Engineer: A tryptophan stands out on a strand of our target, methyltransferase type 11 from unclassified Nostoc.

Target: MIAPSTPELEKAFSYYKWLQQQNSGNPDVGRELRALVRESGFTNIKASASYQCYEPLSEATEYLALLIEASAKVDGTVEKGWTDEQSLTAMSRALREWSQHPDGFFAQAWCEVVGWKR

Starting minibinder: MDEEELEEIVRSSARGIKIEEIEIDDNGDIRVRIRALGPLKRKDMVRMIKRLAEFMIERLGAKSIKVLVRINPFGEVDIYLANT

How do they meet?

Analyst: The binder's third strand pairs with the target strand carrying Trp110, while its second helix covers target Leu36 and Phe42. Every structure and outcome here is computed; none is measured. Each mutant is compared with the template, the best binder so far.

Engineer: Does binding get better or worse with S64N, I71A and P73E?

Analyst: Better, most likely, so this becomes the template. Binder Pro73 hardly reaches the target, whereas glutamate in that loop forms salt bridges with target Lys17 and Arg31, despite Asp28 nearby. Binder Ala71 gives up target Val29 but keeps the strand pairing, and Asn64 loosens its hold on target Arg118. The new charge pairs may explain the gain, though no mutation is isolated.

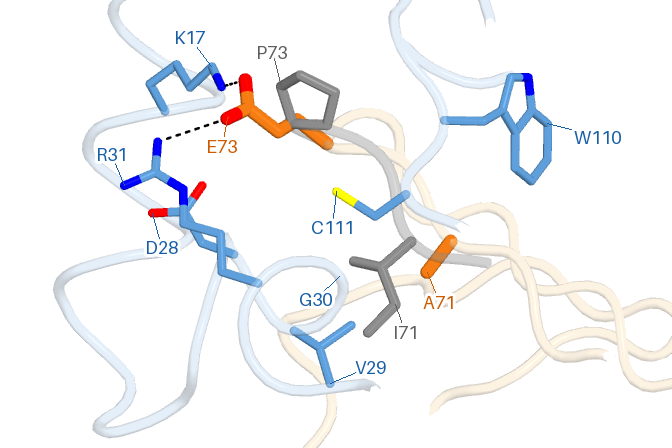
I71A and P73E with target Lys17, Asp28 and Arg31, showing old side chains in gray, new in orange and target residues in blue. These views use one predicted model apiece and draw its polar contacts as dashes; some don't hold up in repeat predictions, and the text doesn't count them.

Engineer: Sort R35I, N72F and G75L: stronger binder, weaker binder or no change?

Analyst: A much weaker binder, by prediction. On the third strand, binder Phe72 packs against target Tyr54 but cannot replace asparagine's hydrogen bond to it. Binder Ile35 still meets target Tyr63 and Leu75 adds little, while Phe74 loses target Ala60 and Tyr63.

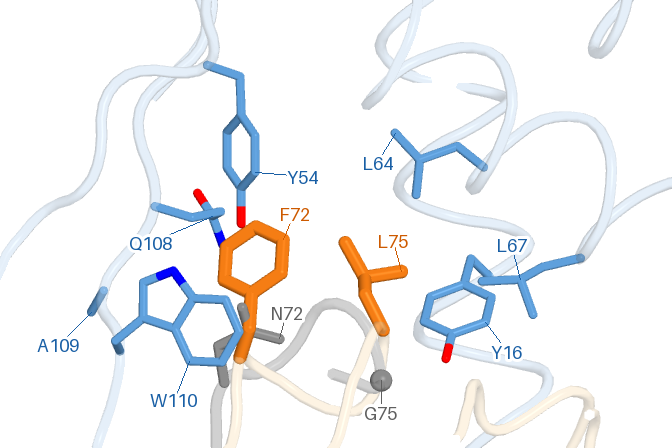
N72F and G75L with target Tyr54, Leu64 and Trp110.

Engineer: Are A36G, L37V and A71G enhancing, neutral or detrimental for affinity?

Analyst: Detrimental, as modelled. Binder residue 36 loses its backbone hydrogen bond to target Tyr63, Gly71 no longer touches target Leu33, and Val37 remains peripheral. Two new glycines may also make the binder's strands too flexible.

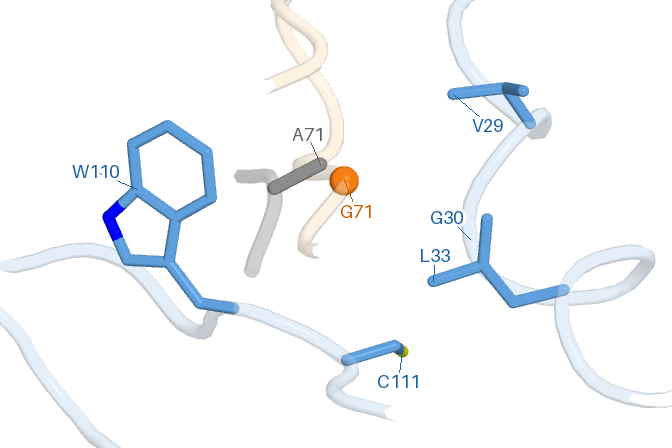
A71G with target Leu33 and Cys111.

Engineer: Better or worse with P39W, V69R and A71D?

Analyst: Probably worse. The strand pairing survives, and binder Trp39 finds target Asn23 and Ser24. But binder Arg69 and Asp71 both press charges against target Leu33, a hydrophobic patch unlikely to repay the cost of shedding their water.

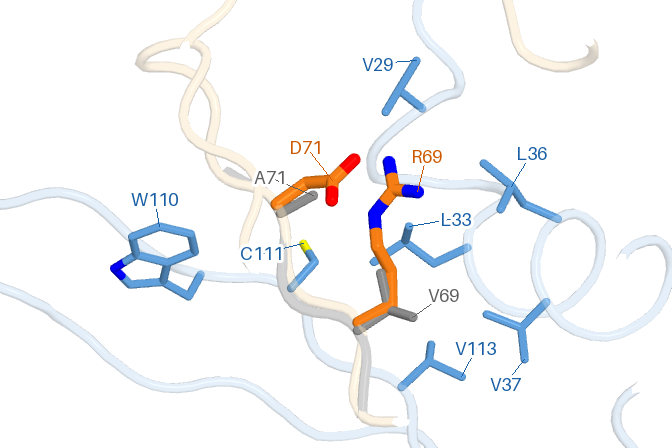
V69R and A71D with target Leu33, Leu36 and Val37.

Engineer: Which bin for L40M, K41R and D78E?

Analyst: No predicted change. Binder loop residues 40 and 41 graze the target at most, before and after, and Glu78 eases off target Trp110. These conservative swaps seem to put little at stake.

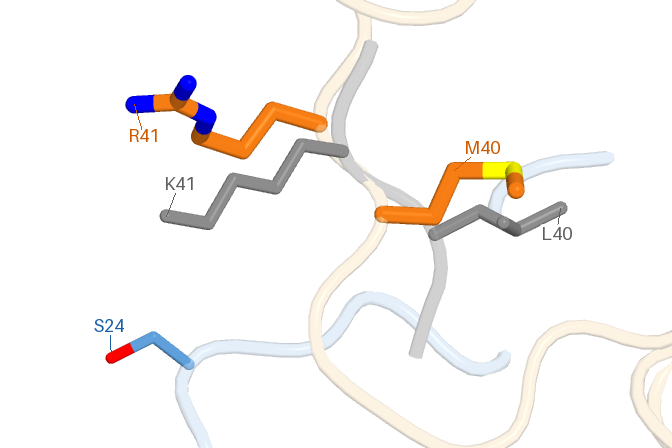
L40M and K41R with target Ser24.

Engineer: How would you classify N64R with R70L?

Analyst: Neutral, computationally. Binder Leu70 forfeits arginine's salt bridge to target Glu112 but still lies against that residue and Trp110, while binder Arg64 reaches target Arg118. Packing may matter more than charge at position 70.

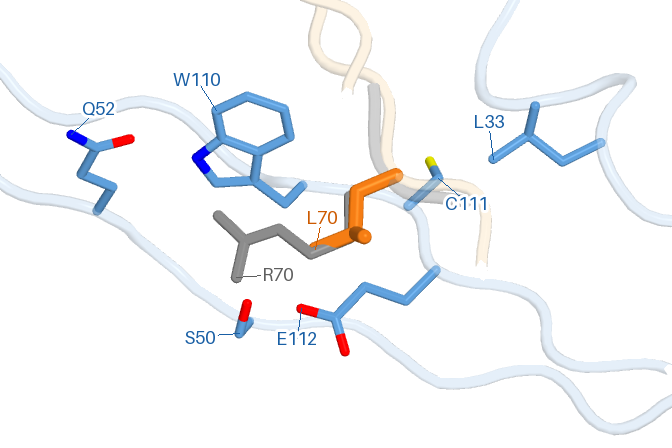
R70L with target Trp110 and Glu112.

Engineer: Do P39I, V67L and A71L help or hurt binding?

Analyst: Most likely neither. Binder Leu71 adds target Val29 and Gly30, Leu67 adds target Val37, and Ile39 moves from target Gln20 to Asn23. Larger hydrophobic side chains fit, but the binder's salt bridge to target Arg31 disappears, perhaps offsetting them.

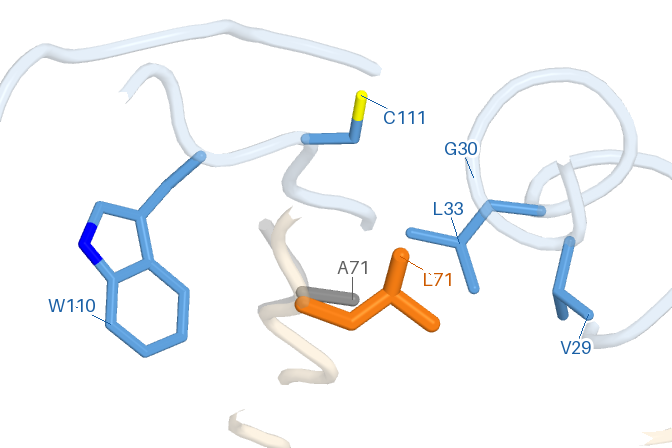
A71L with target Val29, Gly30 and Leu33.

Engineer: Stronger, weaker or unchanged with M45Y, N64Y and I65A?

Analyst: Unchanged, by prediction. Binder Ala65 lets go of target Phe42 but keeps its backbone bond to Lys117, and binder Ala53 now meets that phenylalanine, possibly compensating. The binder's new tyrosines add target Val29 and Arg118.

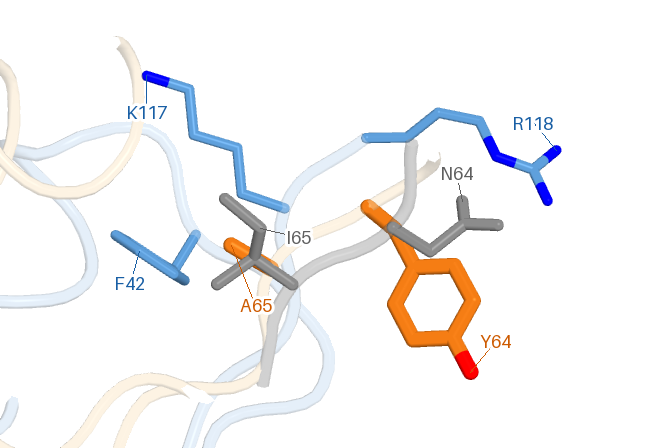
I65A and N64Y with target Phe42, Lys117 and Arg118.

Engineer: What effect do I65P, N72I and F74L have on affinity?

Analyst: Strongly detrimental, as computed. Binder Ile72 touches more than asparagine does, yet both it and Glu76 are left without hydrogen bonds to target Tyr54. Binder Leu74 covers less of the pocket than phenylalanine, missing target Ala60, Tyr63 and Gln108, and Pro65 leaves target Phe42. Any of these could contribute.

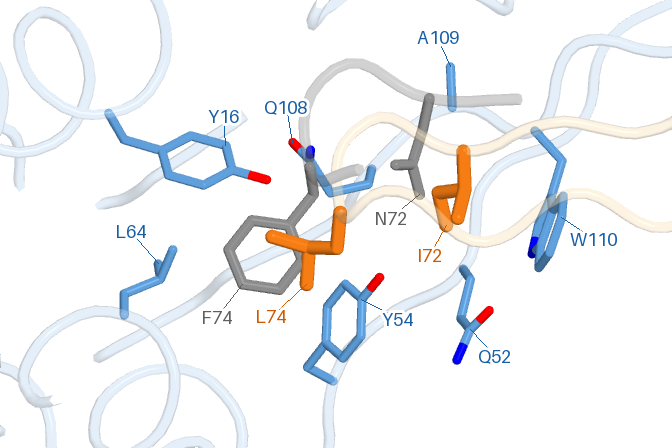
F74L and N72I with target Tyr54, Leu64 and Gln108.

Engineer: Is binding better or worse with N64Q and L81E?

Analyst: Probably neither. Binder Gln64 gains packing against target Trp116 and Arg118, while residue 81 only brushes target Phe42 in either form. Loop position 64 appears tolerant.

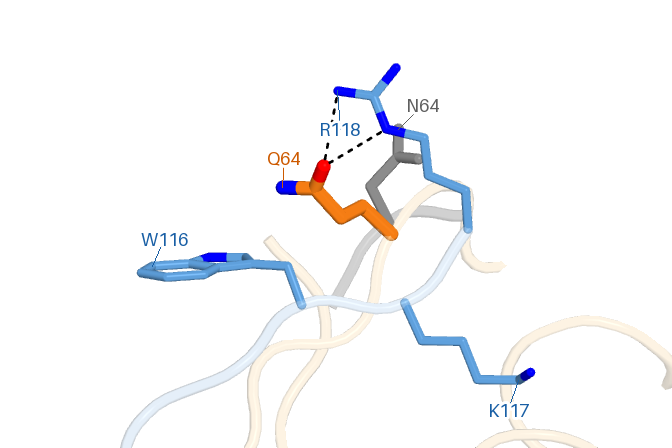
N64Q with target Trp116 and Arg118.

Engineer: Where do you sort I65A with N72Q?

Analyst: Among the predicted weaker binders. Glutamine keeps the amide but is a carbon longer, and the hydrogen bond to target Tyr54 vanishes. Binder Ala65 again leaves target Phe42, but that mutation appeared in a neutral mutant, so suspicion falls on N72Q.

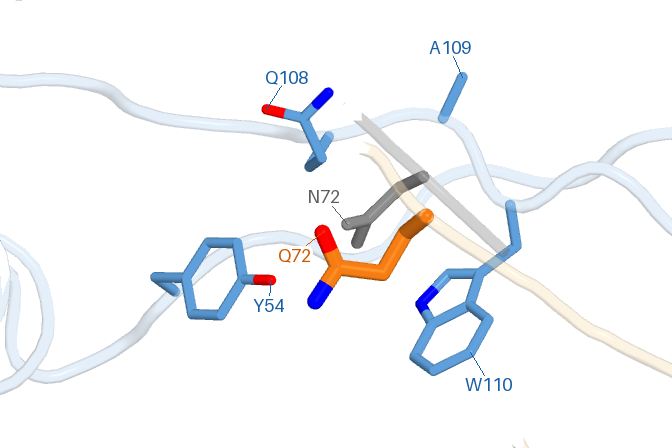
N72Q with target Tyr54 and Trp110.

Engineer: Classify I57Q, V69A and D78Y.

Analyst: Enhancing, as modelled, and all three enter the template. Binder Ala69 drops valine's packing on target Leu33 and Val37, Tyr78 leaves target Trp110, and Gln57 stays marginal. Those changes do not explain the gain. The binder may settle differently, since its Ala53 reaches target Phe42 and its Arg70 hydrogen-bonds to target Ser50.

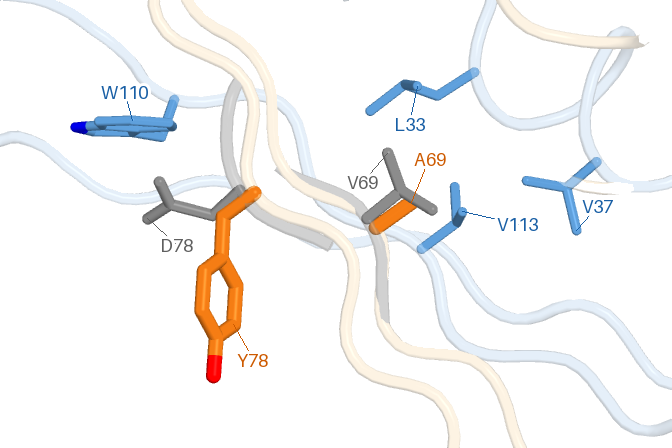
V69A and D78Y with target Leu33, Val37 and Trp110.

Engineer: Does binding improve or decline with P39A and R47K?

Analyst: Most likely neither. Unlike proline, binder Ala39 makes a backbone hydrogen bond to target Gln20, but binder Gly75 loses one to target Tyr16. Helix position 47 has no lasting contact with either side chain.

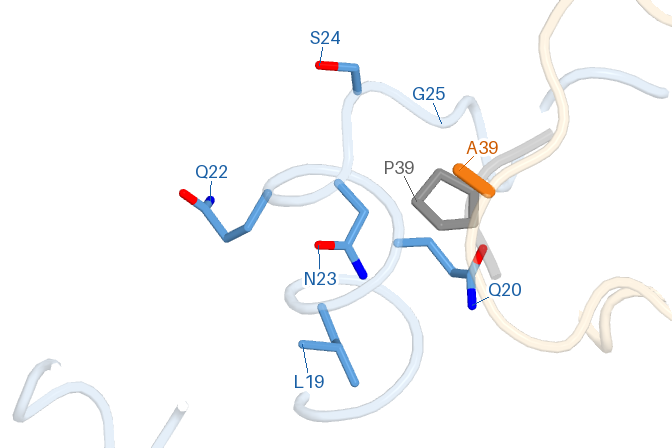
P39A with target Gln20 and Asn23.

Engineer: Which bin takes K50R, K63R and E76A?

Analyst: Weaker binder, by prediction. On the fourth strand, binder Ala76 keeps target Trp110 but loses glutamate's hydrogen bond and packing with Tyr54, the likeliest cost. Binder Arg50 trades target Ser40 for a bond to the Glu39 backbone, and Arg63 stays peripheral.

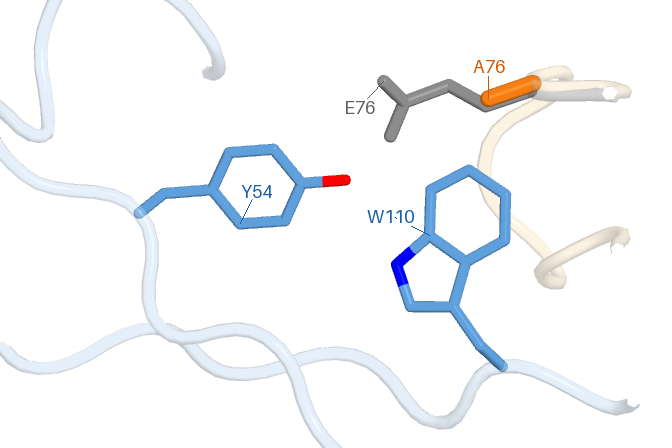
E76A with target Tyr54 and Trp110.

Engineer: Enhancing, neutral or detrimental for R35K, L40E and K41E?

Analyst: Detrimental, computationally. Binder Lys35 loses target Tyr63, Glu40 loses a backbone bond to target Asn26, and Glu41 slips off target Ser24. Two added acids may sit poorly in this loop, given the target's Asp28 and Glu32.

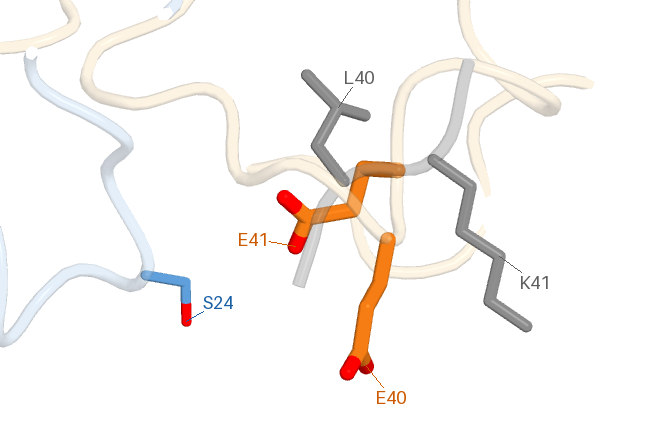
L40E and K41E with target Ser24, the old binder overlaid on the new pose.

Engineer: Better or worse with G38D, I49K and E76D?

Analyst: Far worse, most likely. Binder Ile49 rests on target Ser40 and Phe42; lysine abandons both and brings a charge against hydrophobic Val37. Binder Asp76 keeps glutamate's charge but seems too short to bond to target Tyr54, and Asp38 finds no partner.

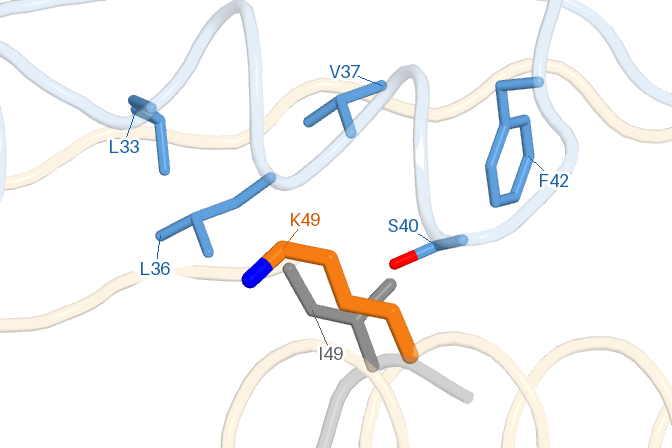
I49K with target Val37, Ser40 and Phe42.

Engineer: Sort L37I, P39A and F74H.

Analyst: No change is expected. Binder His74 gives up several of phenylalanine's contacts but packs against target Phe13 and Phe106 and hydrogen-bonds to Gln108, so a polar ring may serve too. Binder Ile37 keeps target Tyr63, and Ala39 meets target Asn23.

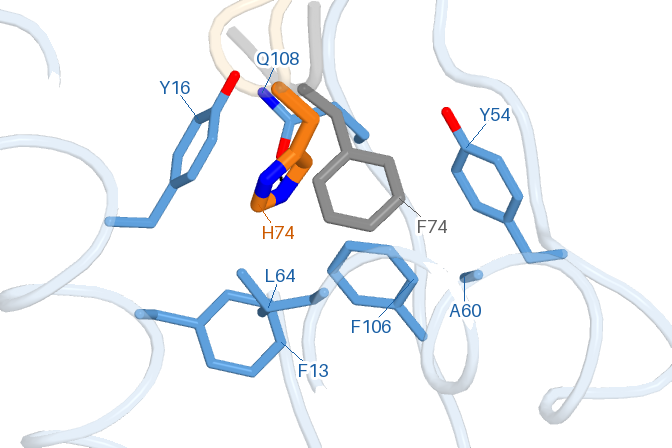
F74H with target Phe13, Phe106 and Gln108.

Engineer: How do you classify P39A with R42S?

Analyst: Enhancing, by prediction, making this the template. On the second helix, binder Arg42 forms salt bridges with target Glu32 and Glu39 but sits near target Arg38. Serine avoids that like charge and hydrogen-bonds to target Asn26 and Glu32. Binder Ala39 meets target Asn23, and Gly38 bonds to target Gln20. Earlier P39A mutants were neutral, which points toward R42S without isolating it.

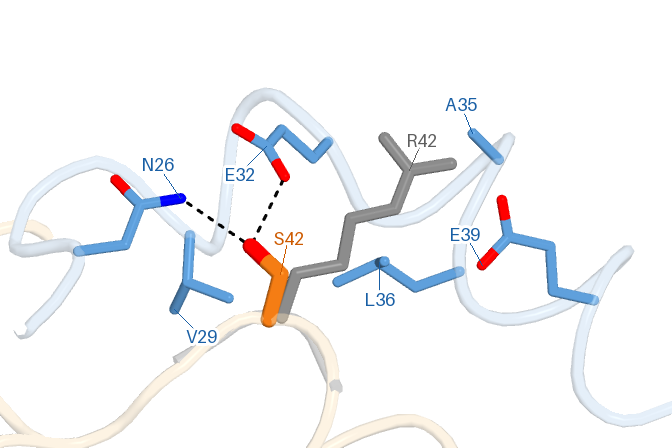
R42S with target Asn26, Glu32 and Glu39.

Engineer: Does binding get better or worse with V67A and E73I?

Analyst: Worse, most likely. Binder Ile73 packs against target Gln108 and gains backbone bonds, but surrenders the salt bridges to Lys17 and Arg31. Binder Ala67 retains target Phe42 while packing less, and Asn72 loses its bond to target Tyr54.

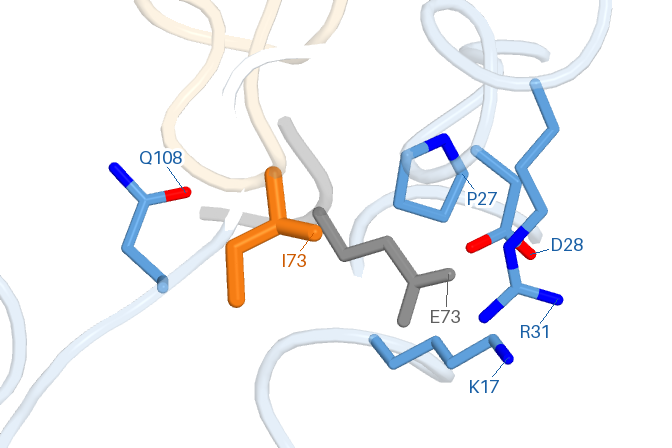
E73I with target Lys17, Arg31 and Gln108.

Engineer: Which design comes out best?

Analyst: The template carrying P39A, R42S, I57Q, S64N, V69A, I71A, P73E and D78Y. It is predicted to bind far better than the start, with a confidently modelled interface.

Final sequence: MDEEELEEIVRSSARGIKIEEIEIDDNGDIRVRIRALGALKSKDMVRMIKRLAEFMQERLGAKNIKVLARANEFGEVYIYLANT

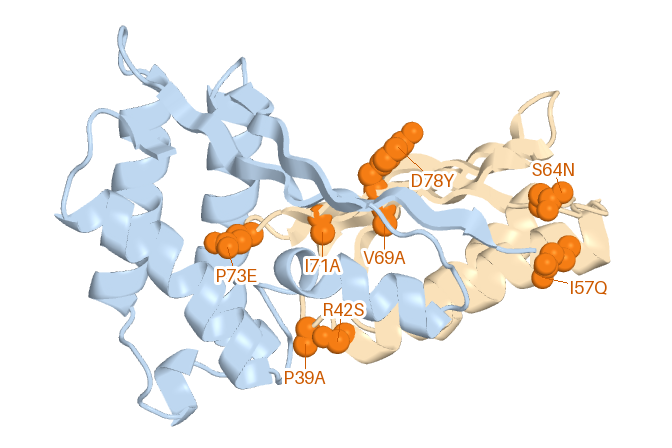
The final complex, target in pale blue and binder in pale orange, with side chains changed from the start as orange spheres.

Engineer: What does this target want from a binder?

Analyst: The predictions favor backbone pairing from binder positions 65, 67, 69 and 71 to target Lys117, Gly115, Val113 and Cys111. Near target Leu33, positions 69 and 71 suit nonpolar side chains, and alanine suffices. Binder Asn72 and Glu76 should hydrogen-bond to target Tyr54: every mutant replacing either fares worse, though always alongside other mutations.

They also favor an aromatic ring at binder 74, glutamate at 73 facing target Lys17 and Arg31, a hydrophobic residue at 49 against target Phe42, and small, polar serine at 42. They discourage charges at 49, 69 and 71, added glycines in the strands, and acids in the loop spanning 38 to 41.